The binder covers a stretch of β-sheet on a DUF4367 domain-containing protein, together with the loops and helices around it. Tyrosines and other hydrophobic side chains line this surface, with acidic residues around its rim.

Target sequence: MLNKLILLFLLSATCMTGQTKSNTKVETYTSRKKLYEIKYAPERWIRADTSDWDVEFHDQYNLVTAYFIEYDYFISDKKLKSTIEDEYKEFGKIKNLKIYKKKINDLTVNYFECELDYNDLLYKYQGFIYNGKGGSIQMQFGAQAEAIEQNKDIIDELSNGISIVK

Starting minibinder, 89 residues: RKKFFKSIFLNILAYKVAKEAEKLSYDEFKKFLGDLFKELFKRYGAGSPEATELVEEFKKELKDVPKDNEELTKIAVKFLKEFIKIIAQ

This is the structural model for those sequences.
Amino acid sequence: MLNKLILLFLLSATCMTGQTKSNTKVETYTSRKKLYEIKYAPERWIRADTSDWDVEFHDQYNLVTAYFIEYDYFISDKKLKSTIEDEYKEFGKIKNLKIYKKKINDLTVNYFECELDYNDLLYKYQGFIYNGKGGSIQMQFGAQAEAIEQNKDIIDELSNGISIVK
Amino acid sequence: RKKFFKSIFLNILAYKVAKEAEKLSYDEFKKFLGDLFKELFKRYGAGSPEATELVEEFKKELKDVPKDNEELTKIAVKFLKEFIKIIAQ
Repeated sequence: MLNKLILLFLLSATCMTGQTKSNTKVETYTSRKKLYEIKYAPERWIRADTSDWDVEFHDQYNLVTAYFIEYDYFISDKKLKSTIEDEYKEFGKIKNLKIYKKKINDLTVNYFECELDYNDLLYKYQGFIYNGKGGSIQMQFGAQAEAIEQNKDIIDELSNGISIVK
Repeated sequence: RKKFFKSIFLNILAYKVAKEAEKLSYDEFKKFLGDLFKELFKRYGAGSPEATELVEEFKKELKDVPKDNEELTKIAVKFLKEFIKIIAQ
């Protein structure tokens, strides 16, 4: 049913109604320092009313949670591993951490992927850190590992919604 | 402090709900949701007036929900989110 819900949603984009391809409404979040924007489809990504982060989104079924953080400092390449590990240490040791350069739109970012074994369930974190103007930014996604794979398209969509403000 | 607990727990429970919605008929899924909330309340909600009230509201809403596992899922996730807020405080 979840795969059919995702497929049905995508197939609805080929119908003649507004619930499909023509429903491409875009909302914009402007970051705290006004250096970045995140353009997102509110029908696919719901912005949380309150958050401990600069902004937080979830999909319509809360399978995937996305966070955005705007730092007042730069996270050097040598501190990336410890920064990511320290974020989740209270929940256990993260495993299989990979950090590598990747292109998201026109941004060259430090992309990361890792896993957390939470009460015998495999939880996955992935996202990126970008060292731009005024400090680092971080966008990240967390979900049960299978949900990450099943929702790859909307995760990529939100990631590609980030841009530098001109 | 507990900023990741709420999202991790919700994401995991929402995934379980979505997988059962795929497998079960409406009546079976509705029973599964009732059983799930009973178990969650027993484990985490006992002694909380707010959790007790929320579970009673969920039971009432289940009586009038459309026969559609997608709509049931949205309702269930809404109540899971509120339940987790209560028990994480």

The binder lays helix 1 across the site, with helix 4 alongside. All structures and binding effects here are model predictions, and experiments might show something different. Each mutant is built on the current lead and compared with it.

The first swap, I8M, is predicted to boost binding. In helix 1, Ile8 sits among the target's Phe91, Tyr118, Tyr123 and Tyr125. Met8 keeps all but Tyr125 and reaches Leu116, so a longer, flexible side chain may fit this aromatic hollow better. The mutant becomes the current lead.

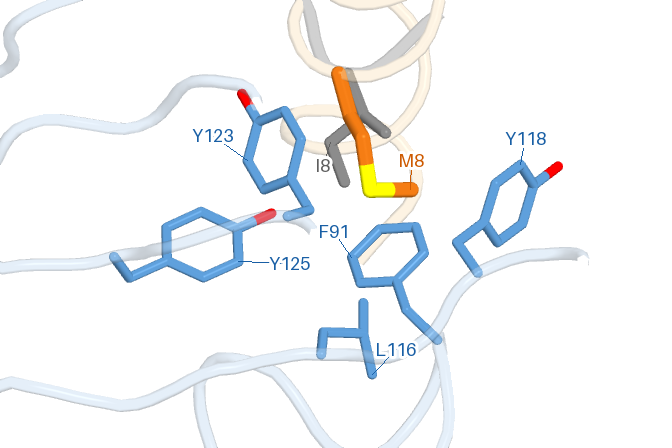
I8M beside target Phe91, Leu116, Tyr118, Tyr123 and Tyr125, with the old side chain gray, the new one orange and target residues blue. Here and below, any dashes link polar atoms that lie close in one sampled model; the text counts only contacts that most of the models share.

With R1S, F5E and V77G together, predicted binding is stronger. Ser1 hydrogen-bonds through its backbone to target Glu90, where Arg1 rested. Glu5 keeps Phe5's contact with target Phe91 and adds Tyr118. In helix 4, Gly77 replaces valine's packing on target Asn62 with a backbone hydrogen bond, perhaps because losing the side chain allows a closer approach. The pose shifts, and no single swap can claim the gain. All three carry forward.

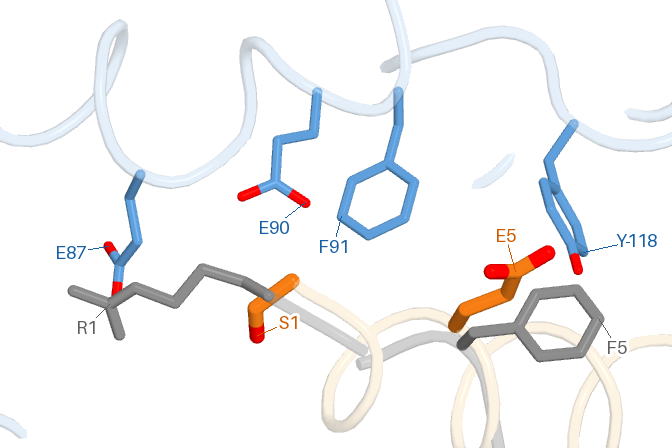
F5E and R1S near target Glu87, Glu90, Phe91 and Tyr118.

Combining K23Q, R43D, E70R and K74D is predicted to diminish binding. Binder positions 23 and 43 make no lasting target contact. In helix 4, Glu70 hydrogen-bonds to target Tyr61, and Lys74 packs on that ring while hydrogen-bonding to Gln60. Their charge-reversed replacements only graze Tyr61 in a shifted pose, a plausible source of the loss.

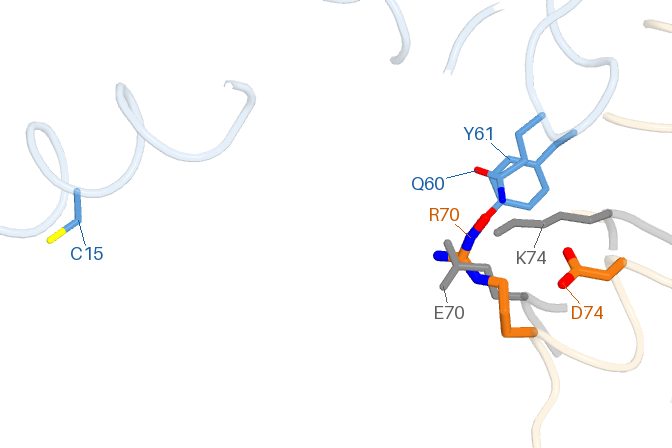
K74D and E70R near target Gln60 and Tyr61.

A14S alone gives weaker predicted binding. Both alanine and serine rest on target Asn62, but elsewhere binder Ile12 loses target Gln144 and binder Lys16 loses target Leu121. A hydroxyl may fit poorly where helix 1 meets this loop, though the local contacts do not settle the cause.

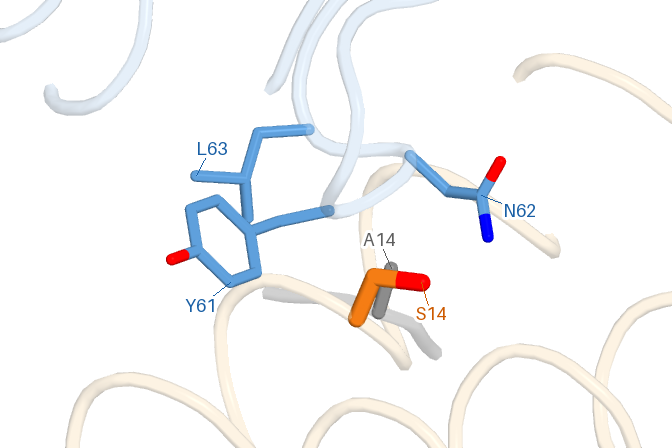
A14S beside target Tyr61, Asn62 and Leu63.

Predicted binding is weaker with K19R, E22D and K23R. Late in helix 1, Lys19 hydrogen-bonds to the backbone of target Phe9, and Glu22 touches target Ser12. Neither replacement holds a steady contact, and position 23 still has none. Preserving charge does not necessarily preserve reach or geometry.

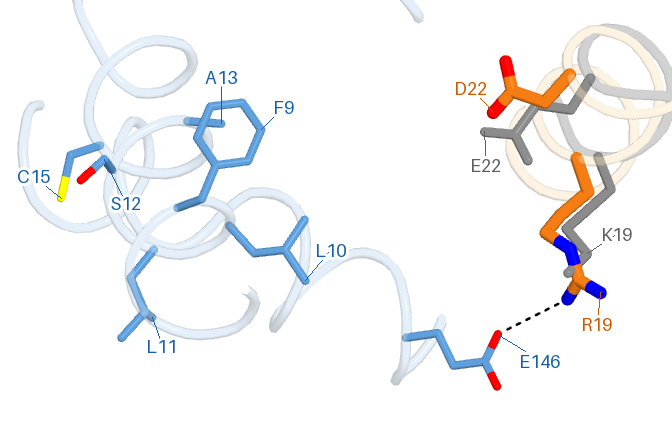
K19R and E22D near target Phe9, Ser12 and Glu146.

The mutant carrying F9Y, N11H and K23G is predicted to diminish binding sharply, and it has no reliable bound arrangement. In the current lead, binder Phe9 only brushes target Tyr118 and Asn119, and Lys23 has no steady partner. Asn11, however, hydrogen-bonds to the target's Thr65, Tyr123 and Asn62 backbone. Disturbing that network is one possible cause, but the swaps cannot be separated here.

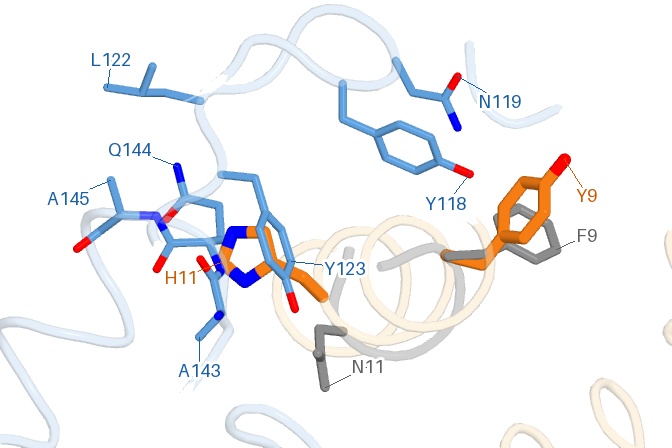
N11H and F9Y laid onto the earlier pose, near target Tyr118, Asn119, Tyr123 and Ala143.

E5D, F9D and Y15F make predicted binding much weaker. The shorter Asp5 keeps target Phe91 but loses Tyr118. Phe15 still packs on target Gln144 and Glu146, but lacks the hydroxyl that bonded to Glu146. Asp9 gains hydrogen bonds to target Tyr118 and Asn119 as the pose shifts, a reminder that new bonds need not add up to a better design.

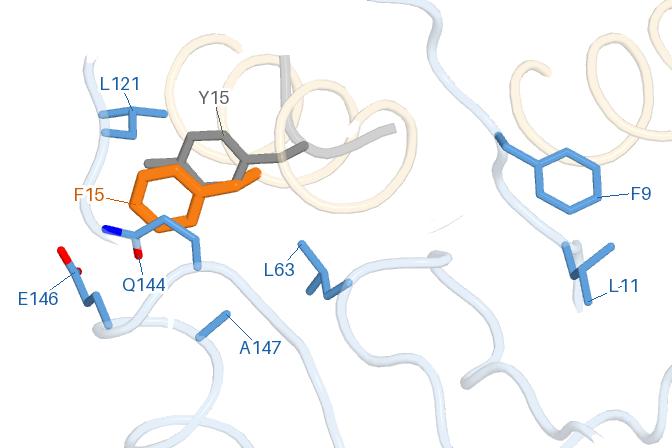
Y15F near target Leu121, Gln144, Glu146 and Ala147.

Together, F4M, A21S, E70D and K81G are predicted to boost binding. Met4 retains target Tyr88, Phe91 and Tyr125, giving up Phe4's contacts with Trp53 and Glu87. Asp70 keeps the hydrogen bond to target Tyr61, Ser21 makes no steady contact, and Gly81 forfeits lysine's salt bridge to target Glu56. Binder Tyr15 gains target Leu121, but the contacts do not readily explain the improvement. This mutant is now the current lead.

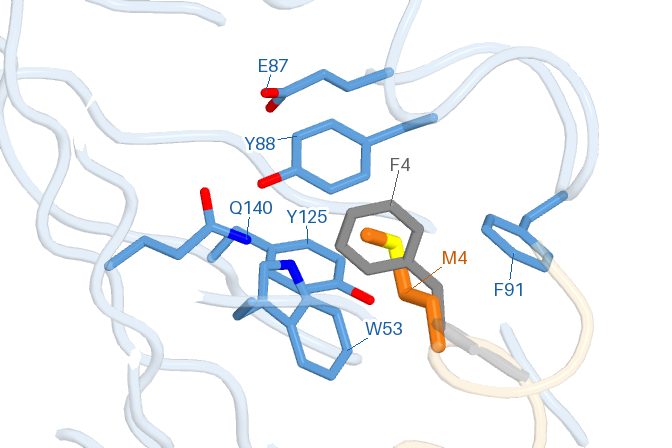
F4M among target Trp53, Glu87, Tyr88, Phe91 and Tyr125.

With N11Y alone, predicted binding is far weaker, and no dependable pose emerges. Asn11's small amide can both donate and accept hydrogen bonds, linking the target's Asn62 backbone, Thr65 and Tyr123. Tyrosine is probably too bulky for that space and unable to reproduce the network.

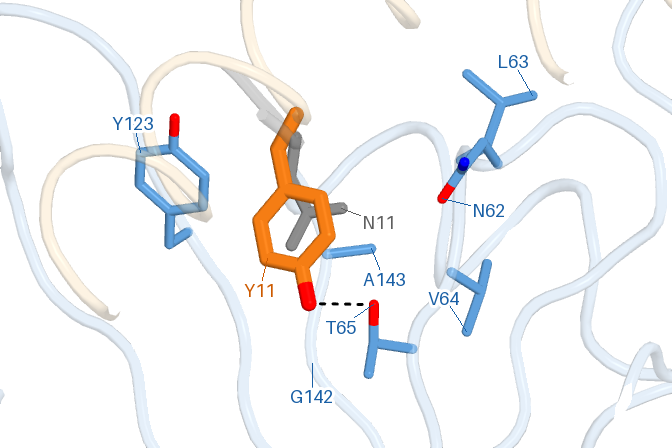
N11Y near target Asn62, Leu63, Thr65 and Tyr123.

A14S, K19E and K74I are predicted to diminish binding greatly. Lys19 forms a salt bridge with target Glu146 in the current lead, whereas Glu19 puts a negative charge beside it, which likely repels. Ser14 bonds to the backbone of target Tyr61 but loses Leu63. Ile74 keeps lysine's packing on target Gln60 and Tyr61.

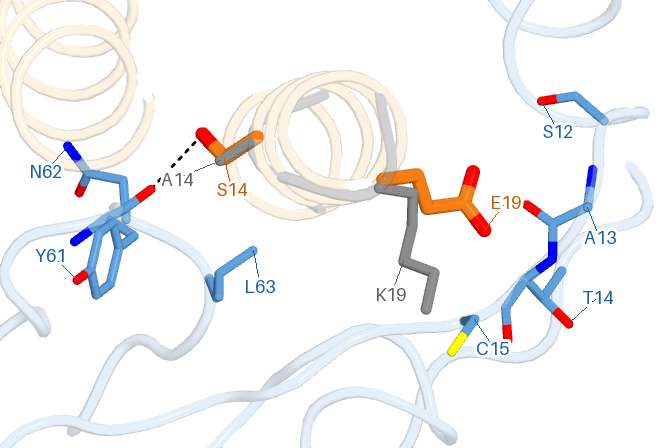
A14S and K19E, with target residues including Tyr61, Asn62 and Leu63.

For K3R, K16Q, T73I and I86A, predicted binding is weaker. Arg3 preserves the salt bridge to target Glu56 but trades Trp53 for Thr50. Gln16 leaves target Leu121 and hydrogen-bonds to Gln144, while binder Ile12 loses both. Ile73 stays on target Tyr61, and position 86 has no lasting contact. Looser packing around Leu121 may contribute.

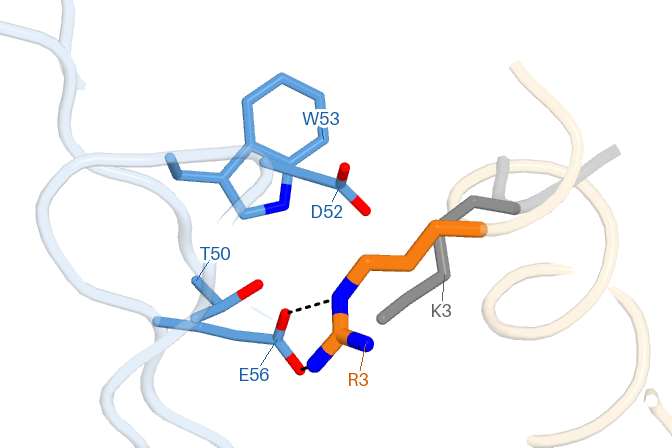
K3R beside target Thr50, Asp52, Trp53 and Glu56.

S1A, F9Y, A14G and A18M leave predicted binding much weaker. Gly14 scarcely touches target Asn62 and Leu63, where alanine packed, although Met18 now rests on Leu63. The backbone bond at position 1 moves from target Glu90 to Asp52, and Tyr9 stays peripheral. The pose shifts, and binder Ser7 loses its hydrogen bond to target Tyr67. Glycine may both remove useful packing and loosen the helix.

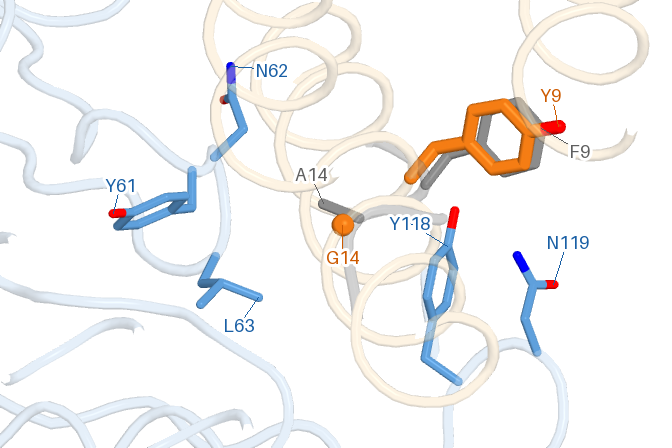
A14G and F9Y near target Asn62, Leu63, Tyr118 and Asn119.

The set K3A, M4Y, E5Q and N11H is predicted to diminish binding. Ala3 loses the salt bridge to target Glu56 and the packing on Trp53, and Gln5 loses target Tyr118. Tyr4 adds hydrogen bonds to target Glu87 and Gln140. His11 bonds to target Thr65, Tyr123 and the Gly142 backbone, though no longer to Asn62. Histidine can therefore be accommodated, so its size alone is unlikely to explain the earlier loss of a pose.

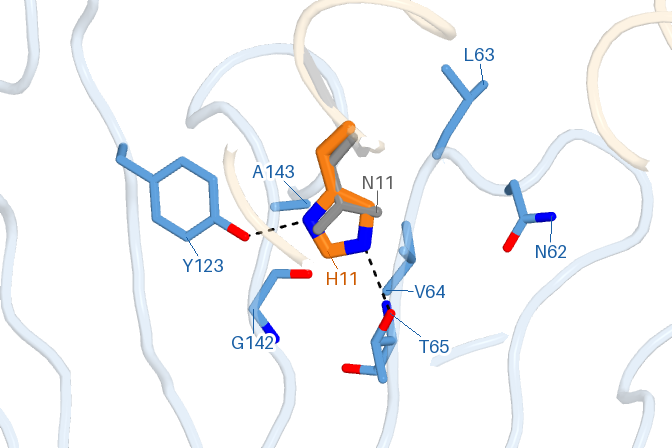
N11H among target Asn62, Thr65, Tyr123, Gly142 and Ala143.

Predicted binding is weaker when K3R, A14S and K74I are combined. Arg3 moves its salt bridge from target Glu56 to Asp52, Ser14 adds bonds to the backbone of target Tyr61 and Asn62, and Ile74 packs much as lysine does. The contacts show no obvious defect, but A14S was already unfavorable alone. Its bonds may not repay the cost of taking a hydroxyl out of water.

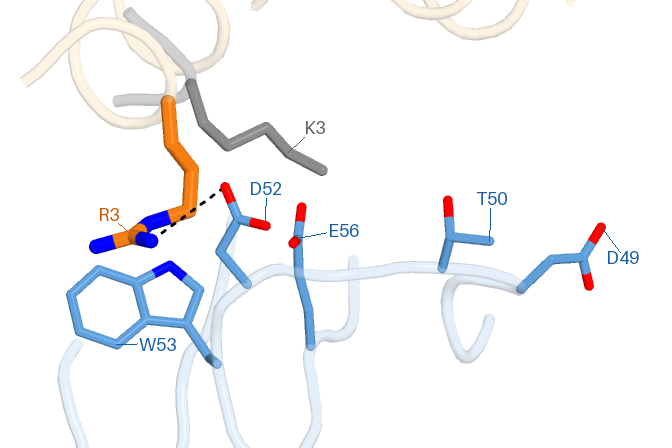
K3R near target Asp52, Trp53 and Glu56.

L10I, K19E, D70Q and K74R are predicted to diminish binding markedly. Ile10 stays on target Asn62 and Gln70 keeps the bond to target Tyr61, but Arg74 loses target Gln60 and the pose shifts. Glu19 has no steady partner, so the salt bridge to target Glu146 is gone again, a likely contributor.

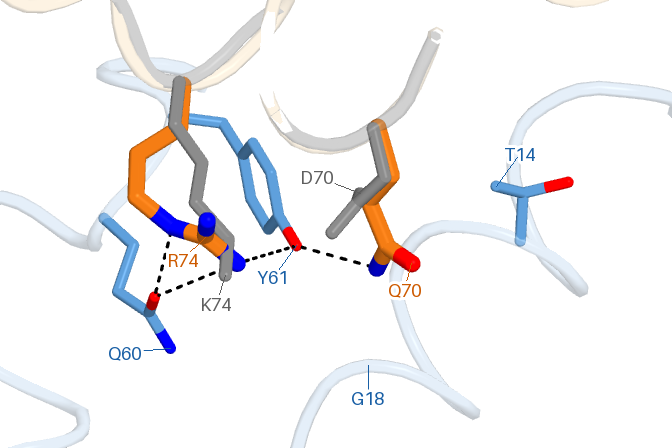
K74R and D70Q beside target Gln60 and Tyr61.

On its own, T73I makes predicted binding weaker. Both side chains lie against target Tyr61, yet binder Ala14 loses its packing on target Asn62 and Leu63. The larger isoleucine may nudge that loop away from helix 1.

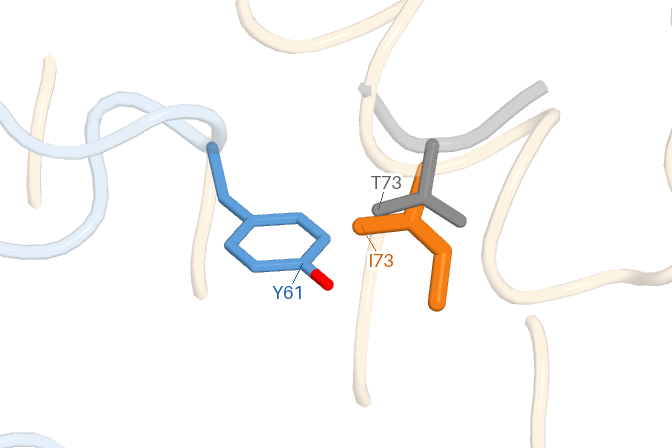
T73I against target Tyr61.

E5Q leaves predicted binding about the same. Gln5 keeps target Phe91 but loses Tyr118. As the pose shifts, binder Ser7 loses its bond to target Tyr67, while binder Lys3 gains one to target Thr50. The negative charge at position 5 seems dispensable, and the current lead keeps Glu5.

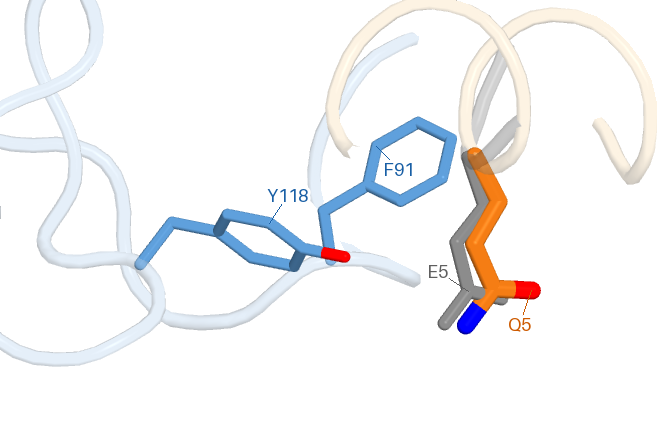
E5Q beside target Phe91 and Tyr118.

The best design overall carries R1S, F4M, F5E, I8M, A21S, E70D, V77G and K81G. Its modelled interface is confident, and its predicted binding is much stronger than that of the starting binder.

Final sequence: SKKMEKSMFLNILAYKVAKESEKLSYDEFKKFLGDLFKELFKRYGAGSPEATELVEEFKKELKDVPKDNDELTKIAGKFLGEFIKIIAQ

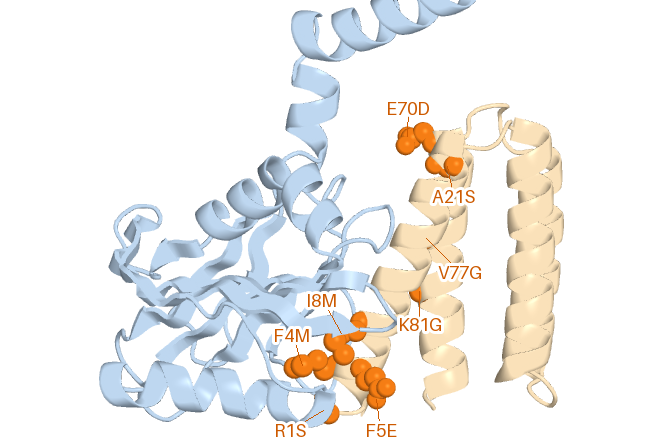
The final complex, with the target pale blue, the binder pale orange and side chains that differ from the start as orange spheres.

For this target, the predictions favor a helix that sets hydrophobic side chains at positions 4, 8 and 12 against the target's Phe91, Tyr118, Tyr123 and Tyr125. Methionine at 8 has direct support, while methionine at 4 arrived with other swaps. The polar anchor is binder Asn11, bonded to the target's Asn62 backbone, Thr65 and Tyr123. Beside the target's Tyr61 to Leu63 loop, small side chains fare best: Ala14, Thr73 and, less certainly, Gly77.

On evidence from combined swaps, the predictions also favor binder Lys3 facing target Glu56, binder Tyr15 and Lys19 facing target Glu146, and an acid at 70 with lysine at 74 against target Tyr61. Binder Phe9 seems worth keeping despite its slight contact, since every mutant replacing it fares far worse. Position 5 accepts glutamate or glutamine. The changes to avoid are tyrosine at 11, serine at 14, isoleucine at 73 and, probably, a negative charge at 19.